# Designing a minibinder for a Thermoplasma HTH hxlR-type protein

How do you cover a surface where aromatic rings sit beside positive charges and hydrogen-bonding groups? That is the problem at this site on an HTH hxlR-type domain-containing protein from Thermoplasma. Burying a ring is generally favorable, but a polar group that loses its water needs a new partner.

Target sequence: MDKGETCPIVEAIREVGNENDLLVIRFLSDGSLGFNDMLRMAGNMSPKTLSNTLKRLQEKGIIARNVVSTQPFRVMYSLTQKGMDLKVVLNDLKAWGSKWLMTYNSYYVTNSQDSL

Starting binder, 94 residues: PSISDADLEEFLRLLAAGDENAALAFAAEKGFPPMADYLEGNYERIRELLKDPEKGRKVALDLAEVDDLFEDEAEAEAFADEFVRRFRKLAAEQ

All structures and outcomes here are computed predictions, not laboratory measurements. Each variant is made from the best design so far and compared with it.

## 1. D to M at position 37

Changing D to M at position 37 is predicted to diminish binding sharply. In binder helix 3, D37 forms a salt bridge with target R65, hydrogen-bonds to Y77, and rests against F35 and V75. Methionine cannot replace those polar interactions, which may be why no reliable complex emerges.

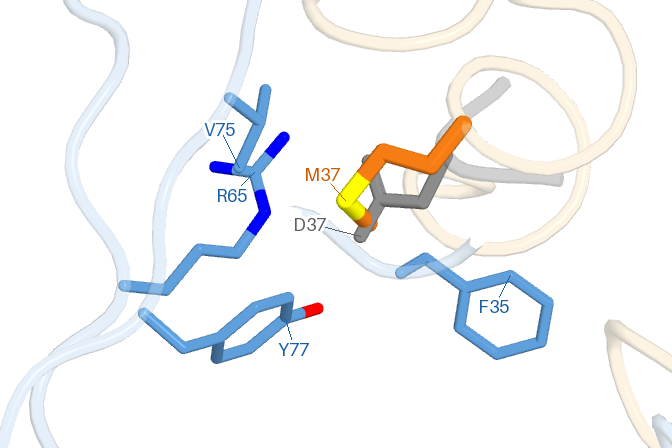
D to M at position 37 near target F35, R65, V75 and Y77, with the old side chain gray, the new one orange and target residues blue. These views use one predicted model apiece and draw its polar contacts as dashes; the text goes by what most predictions agree on, which may be fewer bonds.

## 2. A to V at position 36

With A to V at position 36, computed binding goes up. Both side chains reach from helix 3 to target F73, and valine probably fills the space more fully. Binder A25 now meets that ring too, while D37 gains a backbone hydrogen bond with target N36. V36 is carried forward.

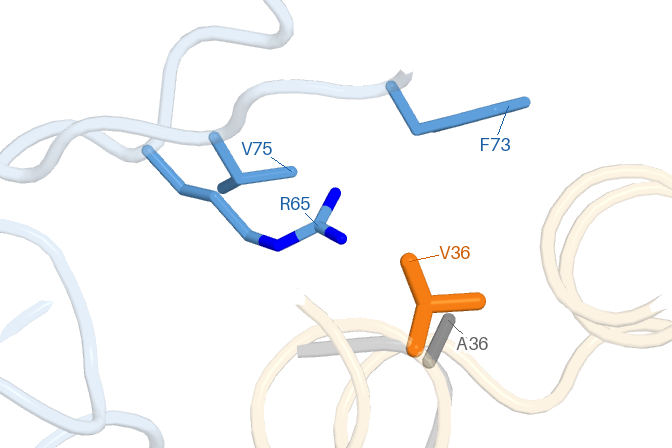
A to V at position 36, with target R65, F73 and V75.

## 3. V to I at position 36

Going from V to I at position 36 is far inferior by the score. Isoleucine still touches target F73, but binder A25 no longer does. The extra carbon may crowd the ring away from helix 2.

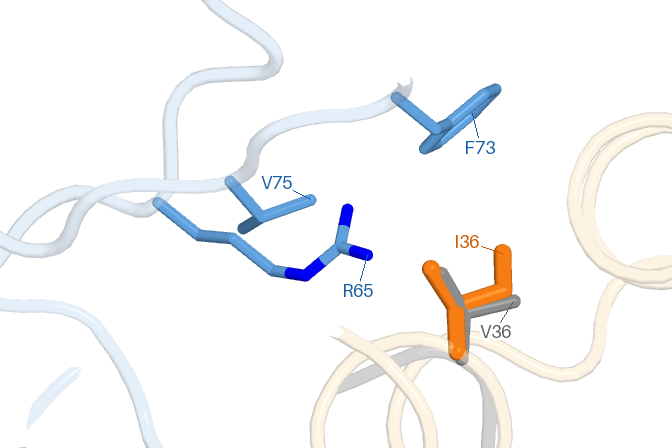
V to I at position 36, beside target R65, F73 and V75.

## 4. I to K at position 46

The mutation I to K at position 46 is predicted to boost binding. The helix 4 isoleucine has no consistent target contact, and lysine only grazes target N36, which loses its hydrogen bond with binder N42. These contacts do not readily explain the gain. K46 joins V36 in the best design so far.

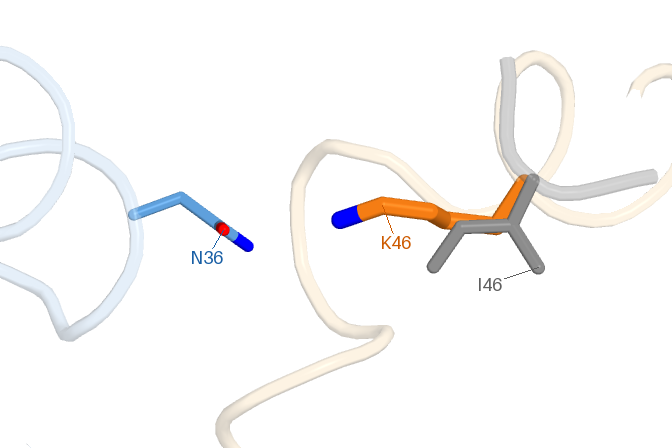
I to K at position 46, near target N36.

## 5. D to Y at position 37

Computed binding drops steeply with D to Y at position 37. The binder can no longer be placed with confidence. A bulky, neutral ring presumably cannot stand in for the compact carboxylate that links target R65 and Y77.

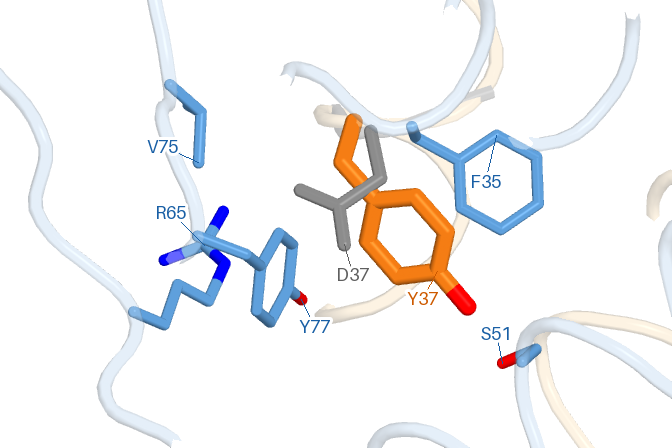
D to Y at position 37, overlaid on the earlier design's pose, with target F35, S51, R65, V75 and Y77.

## 6. L to V at position 24, E to M at position 65

Combining L to V at position 24 with E to M at position 65 is much inferior by the score. Beforehand, L24 in helix 2 lies against target F73, and E65 in helix 5 against target K48. Afterward, the binding arrangement is uncertain. The shorter side chain, the lost charge or both could be responsible.

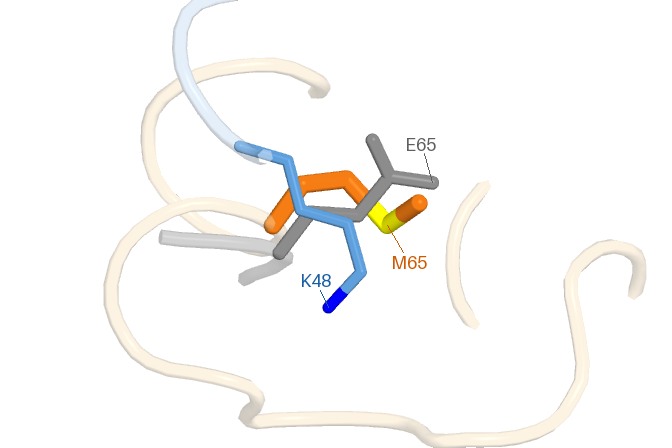
E to M at position 65, with target K48.

## 7. P to Y at position 33, Y to V at position 38

Together, P to Y at position 33 and Y to V at position 38 are predicted to diminish binding greatly. In helix 3, P33 has a backbone hydrogen bond with target R65, while Y38 covers target F35 and P47. The variant has no dependable docked structure, and this pair alone cannot apportion the loss.

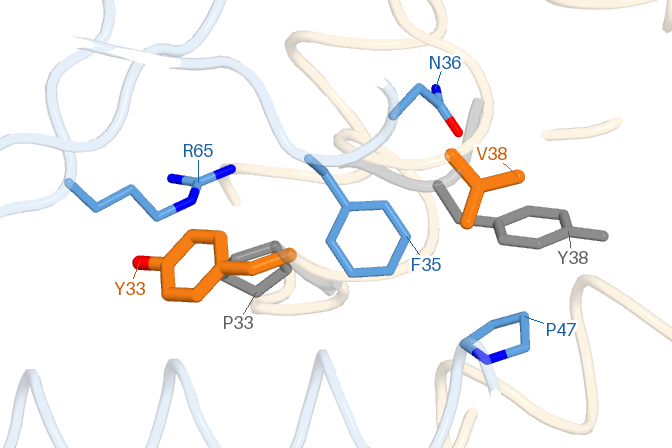
Y to V at position 38 and P to Y at position 33, with target F35, N36, P47 and R65.

## 8. Y to F at position 38

Computed binding goes down with Y to F at position 38. Phenylalanine keeps the packing against target F35 and P47 and the backbone hydrogen bond with N36. The hydroxyl seems to contribute something, although the contacts do not show what.

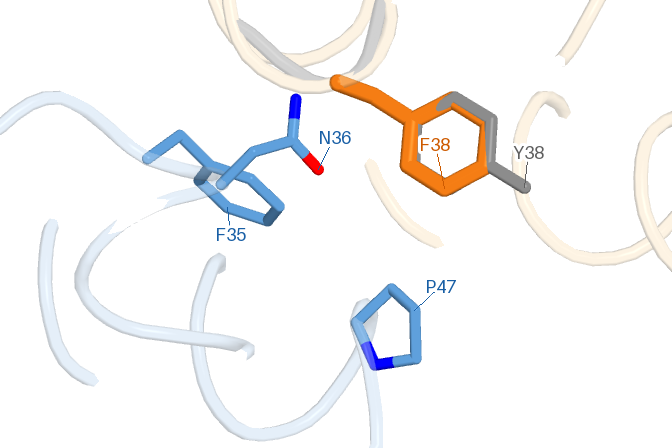
Y to F at position 38, beside target F35, N36 and P47.

## 9. D to E at position 37, E to T at position 40

The variant with D to E at position 37 and E to T at position 40 is far inferior by the score. No convincing complex is found. Glutamate keeps the charge at 37 but may overshoot target R65 and Y77. Threonine shortens and neutralizes a loop residue that lay against target F73 and R74. Either could do the damage.

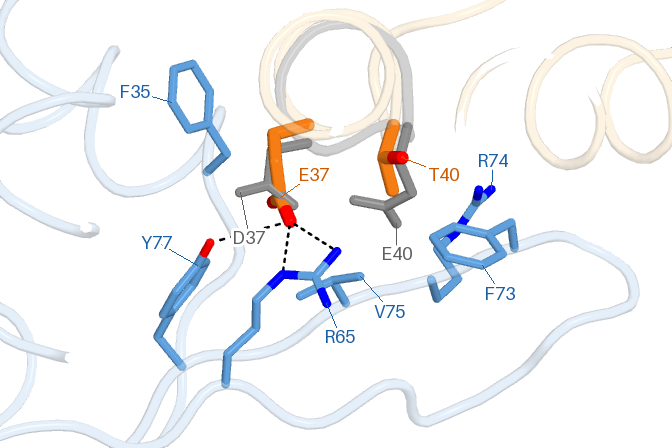
D to E at position 37 and E to T at position 40, with target F35, R65, F73, R74, V75 and Y77.

## 10. L to W at position 24, K to N at position 46

Pairing L to W at position 24 with K to N at position 46 sends computed binding far down and leaves the binder's placement unresolved. Tryptophan may be too large for leucine's spot against target F73. However, the lysine that brushes target N36 is also gone, so the cause is ambiguous.

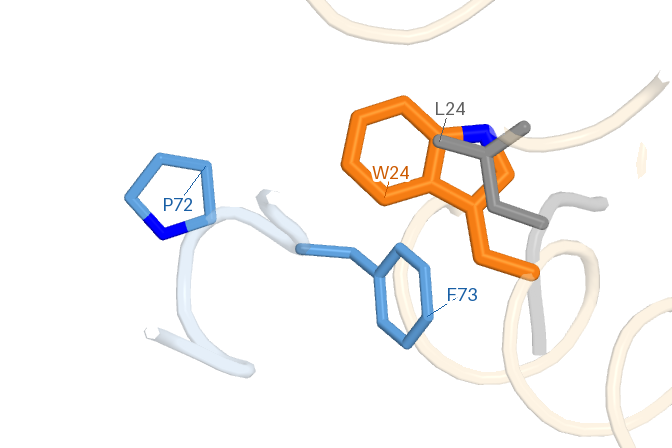
L to W at position 24, near target P72 and F73.

## 11. L to F at position 24

Changing L to F at position 24 is predicted to diminish binding severely. Contact with target F73 persists, so simply touching it is not enough. A rigid, flat ring may fit this space less well than a branched leucine.

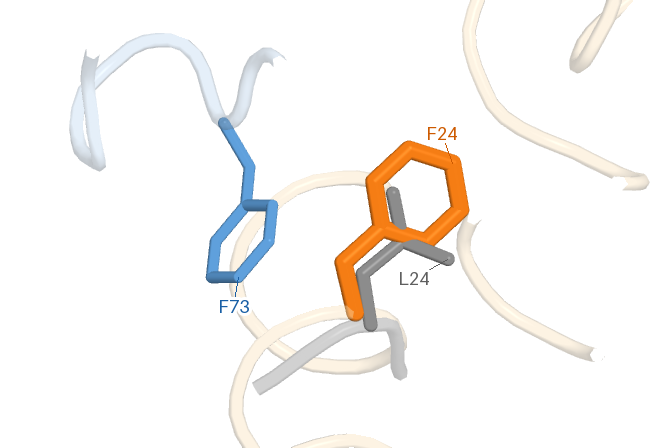
L to F at position 24, with target F73.

## 12. N to W at position 42

By the score, N to W at position 42 is inferior. This loop position goes from skimming target N36 to packing against it, and binder K46 gains a hydrogen bond to the same residue. The added contacts leave the decline unexplained.

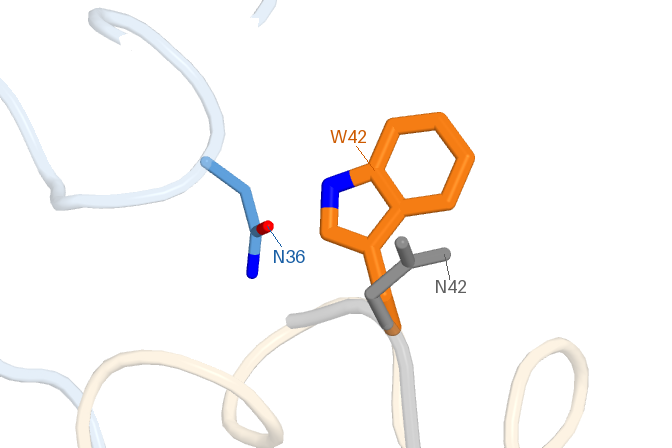
N to W at position 42, beside target N36.

## 13. P to V at position 33

With P to V at position 33, computed binding falls. Packing against target R65 replaces a backbone hydrogen bond to it. Binder K46 gains a hydrogen bond to target N36, but target K55 loses its backbone hydrogen bond with binder V66 and its salt bridge with binder D68. Those losses suggest a shift in how the binder sits.

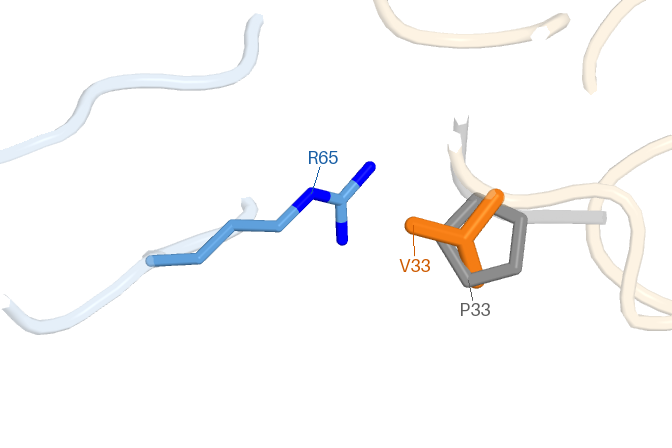
P to V at position 33, near target R65.

## 14. L to V at position 24

On its own, L to V at position 24 is predicted to diminish binding. Valine still reaches target F73, but binder V36 loses the ring, suggesting a looser fit around it. The loss is larger in variant 6, so the methionine at binder position 65 probably adds harm there.

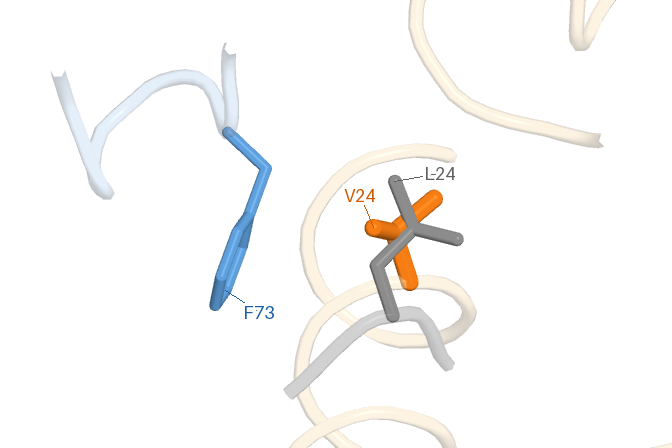
L to V at position 24, with target F73.

## 15. N to L at position 21, E to L at position 40

Computed binding goes down sharply with N to L at position 21 plus E to L at position 40. N21 in helix 2 touches target Q71 and hydrogen-bonds to the F73 backbone, whereas leucine only brushes T70 and F73. Binder position 40 keeps its contacts with target N36 and F73 but trades R74 for V75. Losing either polar side chain could be costly.

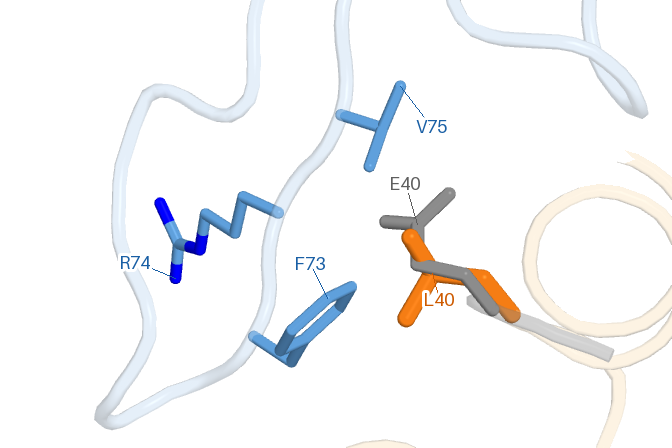
E to L at position 40, with target F73, R74 and V75.

## 16. Y to V at position 38

Taken alone, Y to V at position 38 is much inferior by the score. Valine retains target F35 and the backbone bond with N36, but both it and binder D62 lose target P47. A restored hydrogen bond from binder N42 to target N36 does not compensate. The ring's reach seems important, and its loss could suffice to explain variant 7.

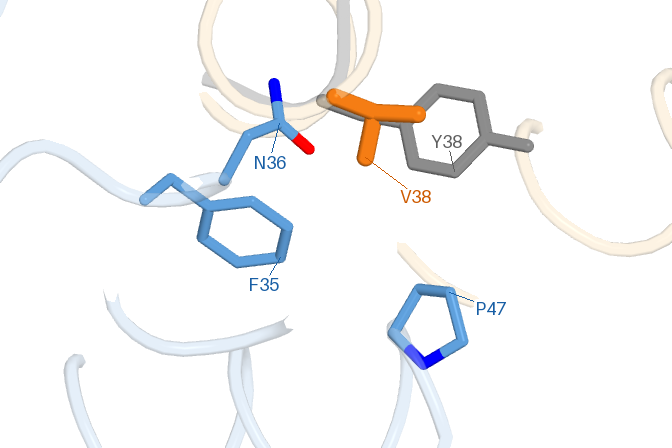
Y to V at position 38, near target F35, N36 and P47.

## 17. E to R at position 40

Switching E to R at position 40 is predicted to diminish binding greatly. Glutamate lies against target F73 and R74, while the arginine variant has no trustworthy bound position. Repulsion from target R74 is a plausible cause.

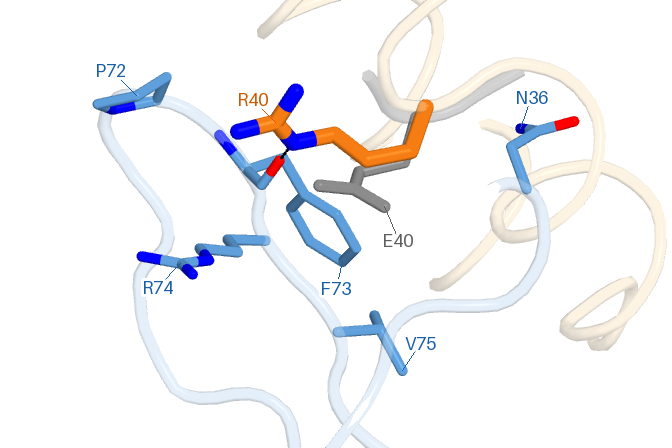
E to R at position 40, with target N36, P72, F73, R74 and V75.

## 18. A to E at position 28, P to E at position 33

The combination of A to E at position 28 and P to E at position 33 is superior by the score. E28 in helix 2 keeps alanine's contact with target F73, adds V67, and forms a salt bridge with R65. Binder E33 exchanges proline's backbone bond for packing and a salt bridge with that same arginine. Binder K46 also gains a hydrogen bond to target N36.

Better charge pairing probably helps, though neither mutation can be credited separately. Both are carried forward.

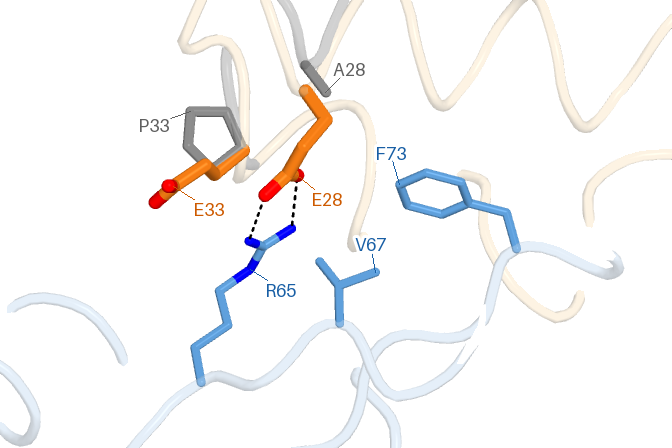
A to E at position 28 and P to E at position 33, with target R65, V67 and F73.

## 19. E to Q at position 28, D to Y at position 37

With E to Q at position 28 and D to Y at position 37, computed binding plunges. Both mutations remove an acid paired with target R65, and no reliable complex remains. Variant 5 suggests that the tyrosine could be enough, so glutamine's effect is unknown.

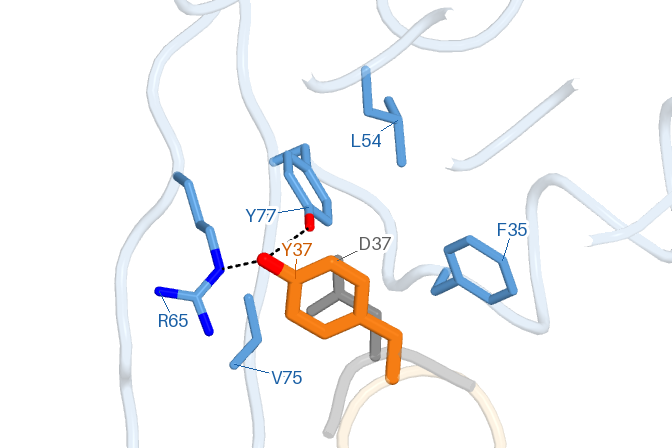
D to Y at position 37, with target F35, L54, R65, V75 and Y77.

## The final design and what this target wants

The best design overall is variant 18, carrying E28, E33, V36 and K46. It is far superior to the start by the score, and its interface is predicted with confidence.

Final sequence: PSISDADLEEFLRLLAAGDENAALAFAEEKGFEPMVDYLEGNYERKRELLKDPEKGRKVALDLAEVDDLFEDEAEAEAFADEFVRRFRKLAAEQ

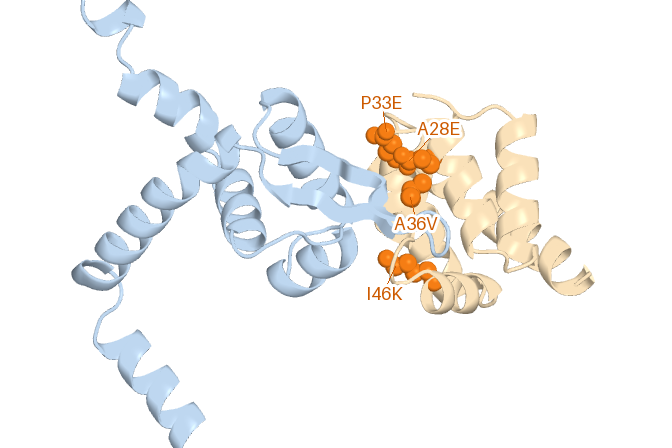
The final complex, with the target pale blue, the binder pale orange and side chains that differ from the start as orange spheres.

The predictions favor acids facing the target's arginines. Binder D37 links target R65 and Y77, and every variant replacing it fares far worse. Binder E28 and E33 add salt bridges to R65, while E40 pairs with target R74.

Around target F73, they favor closely sized aliphatic side chains: leucine at binder position 24 and valine at 36. Tyrosine is preferred at 38, spanning target F35 and P47.

Polar contacts complete the modelled interface, with binder N21 bonding to the target F73 backbone and binder K46 to target N36. Binder D62, E65, V66 and D68 line the target helix from P47 to K55, though none is tested alone.

The predictions argue against hydrophobic replacements for D37, a positive charge at 40, an aromatic or shorter residue at 24, isoleucine at 36, and trimming Y38. Added contacts alone are no assurance of better predicted binding, as tryptophan at 42 shows.